The binder covers a surface of the molybdopterin synthase sulfur carrier subunit from Chloroflexota that spans several strands, the loops and helical residues beside them, and the C-terminal tail. It is a nanobody of 123 residues, numbered sequentially along its chain, as is the target. Every structure and binding effect here comes from computation, and none has been measured.

Target sequence: MAIVFVPYALRKYCEDKNIVEISGKTLGELIDNLESRYPGTKAHLLEEGSIKPGVAAVVNHTTTRKGLLEKIDDDSEIHFINAVSGGSI

Starting nanobody: QVQLVESGGGLVQAGGSLRLSCAASGFTSGILVNGWYRQAPGKEREFVAAIDVGDGSTYYADSVKGRFTISRDNAKNTVYLQMNSLKPEDTAVYYCAVYAPDDPDPFQVTAYWGQGTQVTVSS

The predicted pose of the binder on its target:
């Protein structure tokens, strides 16, 4: 299972948790599984089948270069941050 | 200013136990998550354990499940890692981490790192 750090704005969709565990072999599959467990989350992360232009996905402290095809391993850490300002992870 | 102070590392024989502590201060916006990571020489830093400060849920890497326990004293802003049944492969520098919000941007999380404490497990 991967470890997903829930951004503050999405916390209300995730039962006010700061961390959730979600399965998935790719970032795309993980986001689909996140939506299945916590409805409403995918709409804040994806637009037209791609990561939203204001959002960056960070896998194990590295911003994804493969987008939704990025491979996810067990114990991977996933963050979603502002693509323009960037966060310090 | 924010500060993280780790303690409790040392040399222990295989099968032994150690308890790590990390005292946090200066986090005026609160703490969302405490974590423990470790790094052996020549290897990448790896996740060990985390605790969600909001609901107390705990998370562990597969390699430490059943042997390590993360806990937190909310009044002291201190996180602990109880390490039991230690193995030589647990030898590493252990780092405390704090994840806290960036107030202006709800998608932002800032990670803060301690200086590390050495754990050495001899056979």
């Amino acid at each position: 299972m991967a470890i997903v750090f829930v951004p503050y704005a999405l916390r209300k969709y995730c039962e006010d948790k700061n961390i959730v565990e979600i399965s998935g072999k790719t970032l795309g599959e993980l986001i689909d599984n996140l939506e299945s467990r916590y409805p409403g989350t995918k709409a804040h992360l994806l637009e037209e089948g791609s990561i939203k232009p204001g959002v960056a996905a960070v896998v194990n402290h590295t911003t994804t270069r493969k987008g939704l095809l990025e491979k996810i391993d067990d114990d991977s850490e996933i963050h979603f941050i502002n693509a323009v300002s960037g966060g310090s992870i | 200013q924010v500060q993280l102070v780790e303690s409790g590392g040392g040399l222990v024989q295989a099968g032994g136990s150690l308890r790590l502590s990390c005292a946090a201060s200066g986090f005026t916006s609160g703490i969302l998550v405490n974590g423990w990571y470790r790094q052996a020489p020549g290897k990448e830093r790896e996740f060990v354990a985390a605790i969600d400060v909001g609901d107390g849920s705990t998370y562990y890497a597969d390699s430490v499940k059943g042997r390590f326990t993360i806990s937190r004293d909310n009044a002291k802003n201190t996180v602990y890692l109880q390490m039991n049944s230690l193995k030589p492969e647990d030898t590493a520098v252990y780092y405390c981490a704090v994840y806290a919000p960036d107030d202006p941007d709800p998608f932002q999380v800032t990670a803060y790192w301690g200086q590390g404490t050495q754990v050495t497990v001899s056979s």

At the start, the nanobody's CDR1 and CDR2 lie against target residues K17 to E21, its framework meets I3 and E77, and CDR3 reaches the tail. Each substitution is made in the nanobody and judged against the baseline, the best design so far.

The first design, L32->Y in CDR1, ranks far worse. Leucine rests against target N18 and hydrogen-bonds to it through its backbone. With tyrosine, no reliable binding arrangement emerges, so the contacts cannot say what the larger ring disturbs.

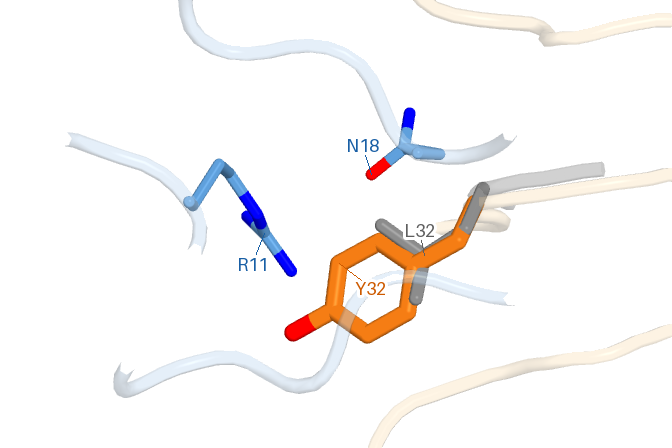
L32->Y near target R11 and N18, with the old side chain gray, the new one orange and target residues blue. Dashes in these pictures mark polar contacts in a single prediction; the text follows the consensus of the predictions, so the two can differ.

With A111->P in CDR3, predicted affinity falls. Alanine makes a backbone hydrogen bond with target S88 and leans on I89, whereas proline only grazes I89. Proline has no amide hydrogen and restricts the backbone, which probably spoils pairing with the tail. New contacts at binder P106 and F107 do not compensate.

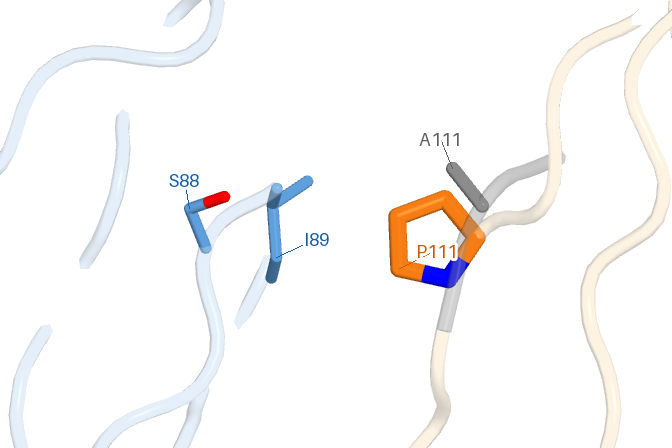
A111->P beside target S88 and I89.

Y59->T in CDR2 is predicted to bind much worse. Tyrosine lies across target I19 and E21 and hydrogen-bonds to the I19 backbone. Threonine also has a hydroxyl, but presumably too little reach, and the complex cannot be modelled with confidence.

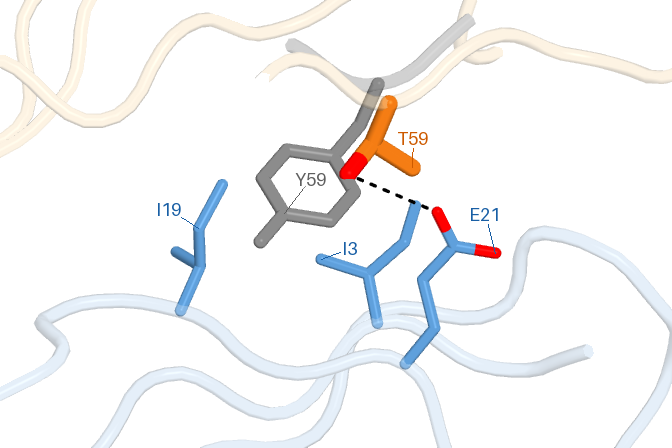
Y59->T with target I3, I19 and E21.

Combining D52->H in CDR2 with T110->S in CDR3 gives a design that ranks worse. Aspartate hydrogen-bonds to target N18 and to the backbone of N18 and I19. The variant docks differently, with histidine bonding to target H79 and touching I81, while position 110 trades a faint contact with S88 for one with H61. Losing the aspartate's bonds may explain the shift, though neither substitution is tested alone.

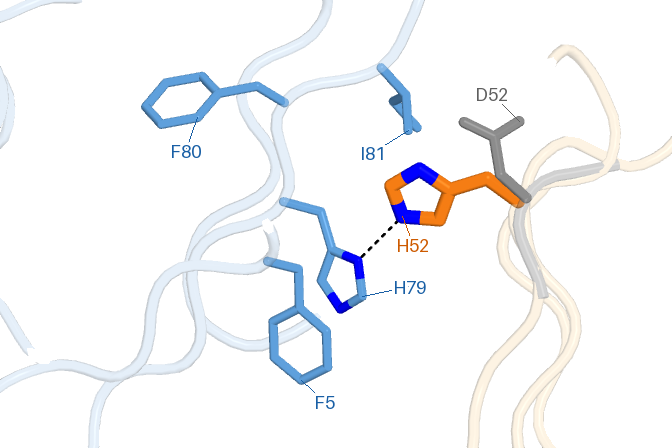
D52->H with target F5, H79, F80 and I81, the old binder overlaid on the new pose.

Predicted affinity falls sharply with Y59->L. Leucine still covers target I19 and E21 and also reaches I3, but it cannot make the hydrogen bond to the I19 backbone. Hydrophobic contact alone seems a poor replacement for a ring that carries a hydroxyl to the strand.

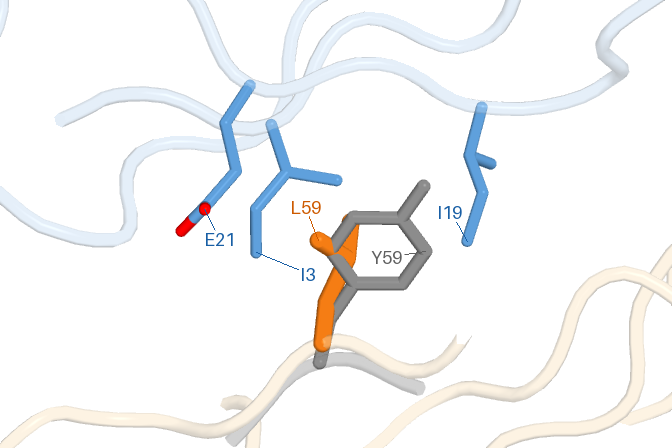
Y59->L against target I3, I19 and E21.

The pair A50->Y in CDR2 and A111->S in CDR3 ranks far worse. In the baseline, A50 just brushes target I19 and A111 pairs with the tail. The variant has no dependable pose. Tyrosine may crowd the strand, but the serine could also contribute.

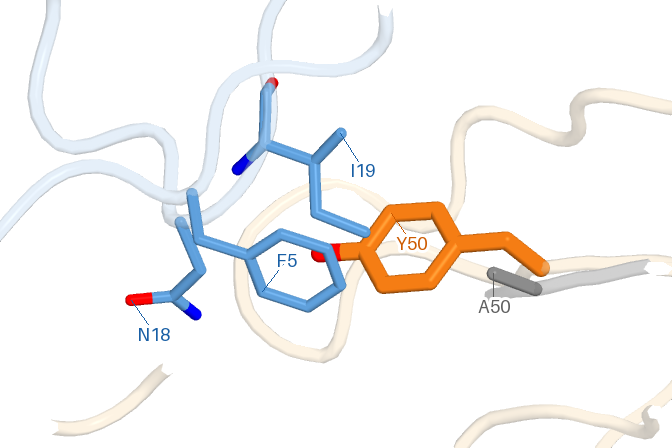
A50->Y near target F5, N18 and I19, overlaid on the earlier pose.

D55->N in CDR2 is predicted to bind better and becomes the baseline. Aspartate forms a salt bridge with target K17, which asparagine hardly touches, so the contacts do not explain the gain. An exposed salt bridge can be worth little, since both charges interact well with water.

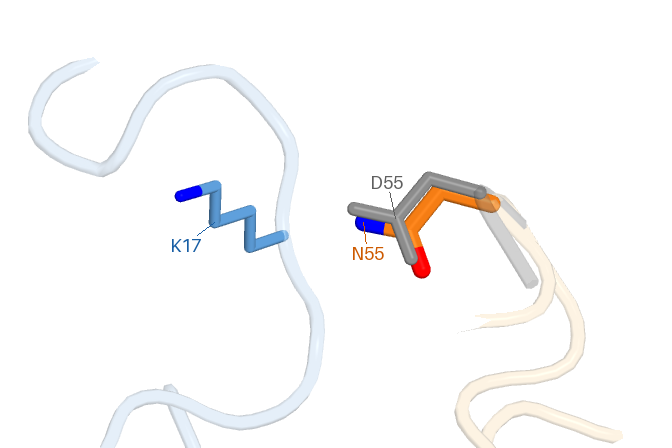
D55->N beside target K17.

Predicted affinity rises when L32->Y is combined with P101->W and P106->E in CDR3, and all three are carried forward. Tyrosine keeps leucine's contacts with target N18. Tryptophan lies against target Y8, R11 and N18, where proline had no lasting contact. Position 106 goes from resting on Y8 to backbone hydrogen bonds with Y8 and A9, plausibly helped by the amide hydrogen that glutamate supplies. Binder Y37, F47 and F107 also gain contacts. No single substitution can take the credit, but Y32, so costly in the starting design, is evidently tolerated in this setting.

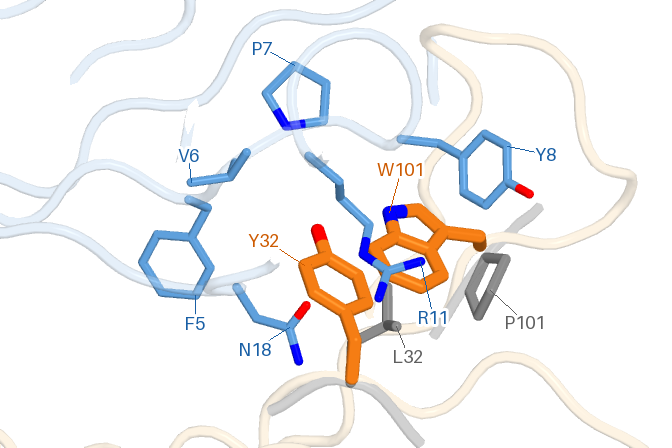
L32->Y and P101->W with target F5, Y8, R11 and N18.

A design with I51->H and Y59->G, both in CDR2, ranks worse. Position 51 loses its slight contact with target I19. Glycine gives up the tyrosine's hydrogen bond and only skims I3, I19 and E21, and binder F47 leaves target E77. This fits the other replacements of Y59, although the histidine may share responsibility.

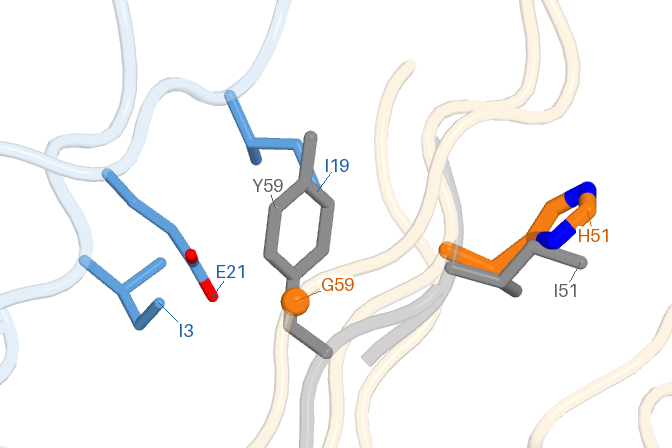
Y59->G and I51->H near target I3, I19 and E21.

Together, A50->N, D52->Y and T110->V are predicted to bind far worse, and no convincing pose is found. A50 and T110 make only marginal contacts in the baseline, while D52 holds the hydrogen bonds at target N18 and I19. Replacing that compact acceptor with a bulky ring is a likely cause, but it is not isolated.

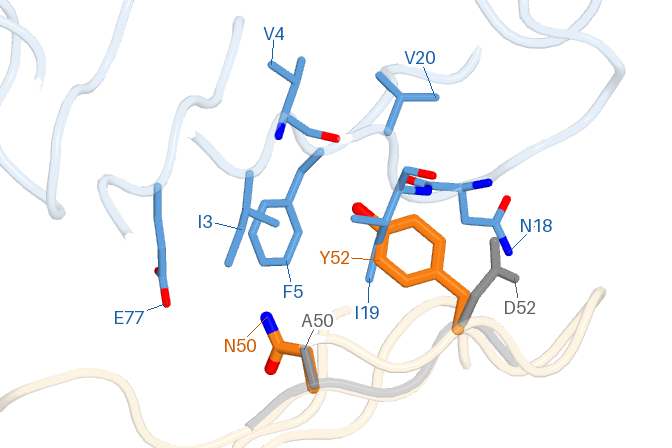
D52->Y and A50->N near target F5, N18 and I19, overlaid on the earlier pose.

Three CDR3 substitutions, Y99->E, F107->Q and Q108->R, make predicted affinity fall steeply. In the baseline, Y99 lies on target F5 and H79 and bonds to H61, and Q108 bonds to S85. F107 nestles among target P7, A9, L45, V55, F80, I81 and N82. The variant cannot be placed reliably. Polar side chains probably cannot replace two aromatic rings on this largely nonpolar surface, though the individual costs are unknown.

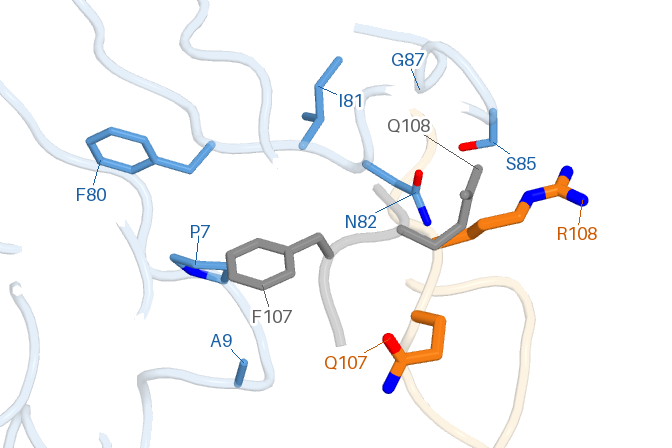
F107->Q and Q108->R with target P7, A9, F80, N82 and S85, overlaid on the earlier pose.

I31->N in CDR1 ranks worse. Isoleucine has no persistent target contact, and asparagine adds a hydrogen bond to target N18. However, binder Y32 loses its hold on N18 and Y37 leaves H61, even as V33 and W101 gain contacts. The new bond appears to come at the expense of existing interactions.

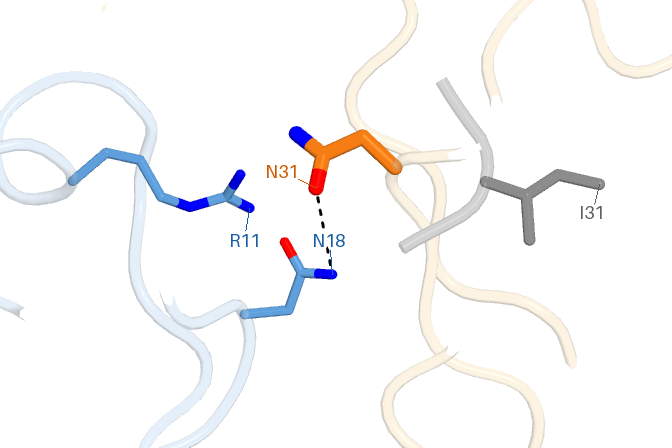
I31->N near target R11 and N18, the old binder overlaid on the new pose.

V109->T in CDR3 leaves predicted affinity about the same, and valine stays. Threonine keeps the backbone bond with target S88 and adds one with G86, but loses valine's contact with I89. Binder Q108 also gives up its bond to S85 and settles against G86. The gains and losses seem to cancel.

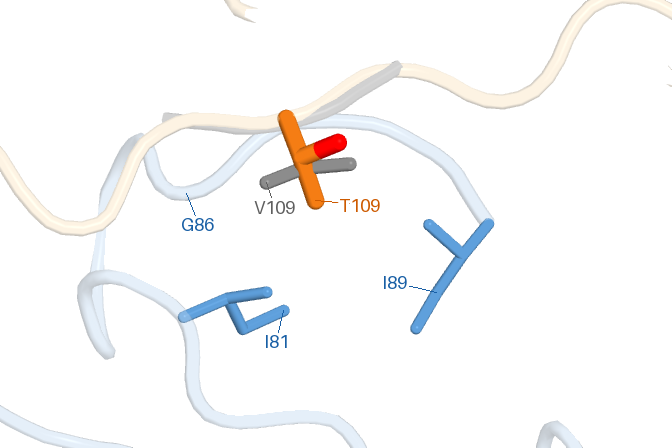
V109->T with target I81, G86 and I89.

E106->D ranks about level with the baseline, which is unchanged. Glutamate pairs its backbone with target Y8 and A9 and touches A9, whereas aspartate holds no steady contact. That so little follows suggests these interactions are not essential.

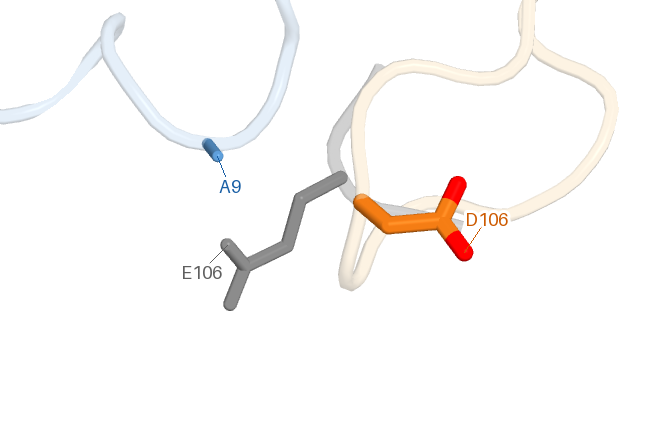
E106->D beside target A9.

The CDR3 pair W101->L and D103->P is predicted to bind better, and it sets a new baseline. Leucine keeps the contact with target Y8 but drops those with R11 and N18. Proline joins it on Y8, which aspartate did not reach. Binder V109 gains contact with I81, and Q108 loses its bond to S85. Two nonpolar side chains may suit the Y8 ring well, and proline may stiffen the loop, but their effects cannot be separated.

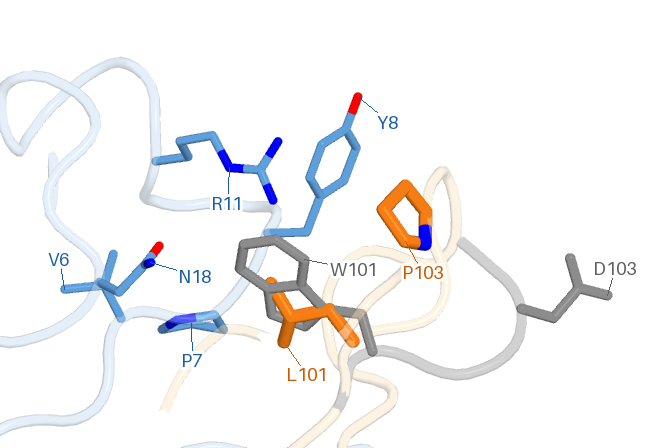
W101->L and D103->P with target Y8, R11 and N18.

With L101->I and D105->E, the design is predicted to bind about as well, and neither is kept. Isoleucine sits on target Y8 as leucine does. Glutamate loses the aspartate's hydrogen bond to N82 and only brushes Y8, so that bond seems to contribute little.

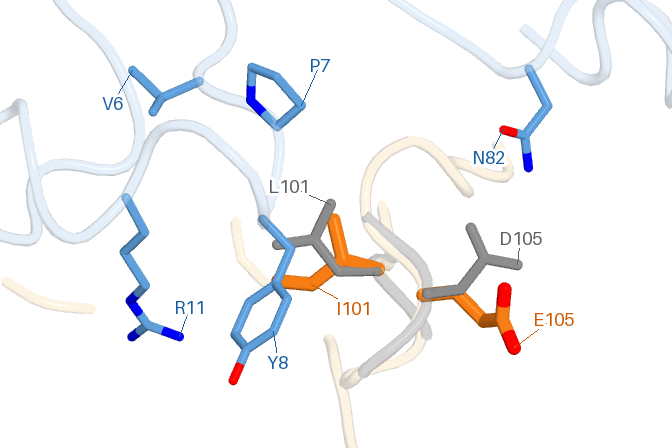
L101->I and D105->E with target Y8 and N82.

The best design overall carries L32->Y, D55->N, P101->L, D103->P and P106->E. It ranks far better than the start, and its interface is modelled with confidence.

Final nanobody: QVQLVESGGGLVQAGGSLRLSCAASGFTSGIYVNGWYRQAPGKEREFVAAIDVGNGSTYYADSVKGRFTISRDNAKNTVYLQMNSLKPEDTAVYYCAVYALDPPDEFQVTAYWGQGTQVTVSS

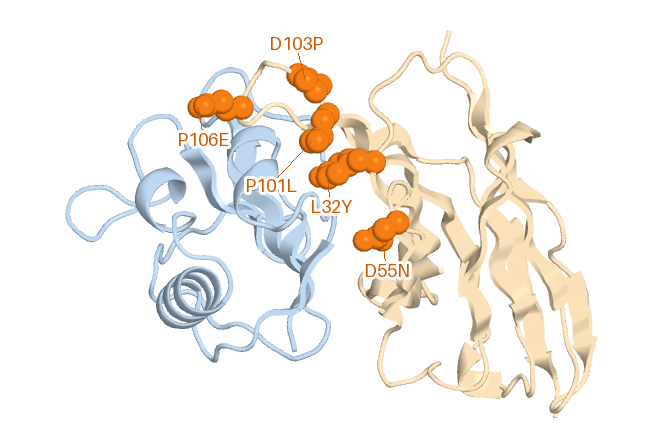
The final complex, with the target pale blue, the nanobody pale orange and the side chains that differ from the start as orange spheres.

The predictions favor a binder that grips several parts of this target at once. Along target N18 to E21, they favor tyrosine at binder position 59, for both its ring and its hydrogen bond. Aspartate at 52 and a small residue at 50 also look preferable, though these are changed only in combinations. On the nonpolar surface, the favored designs keep aromatic Y99 over target F5 and H79, and F107 among L45, V55 and F80. Target Y8 is well served by leucine or isoleucine at 101 alongside proline at 103, and the tail by backbone pairing at 109 and 111. The predictions argue against proline at 111, asparagine at 31, shorter side chains at 59 and, less certainly, bulk at 50 or 52 and polar replacements for the CDR3 aromatics. They also prefer neutral asparagine at 55 to a salt bridge with target K17, so an extra polar contact is no guarantee of higher predicted affinity.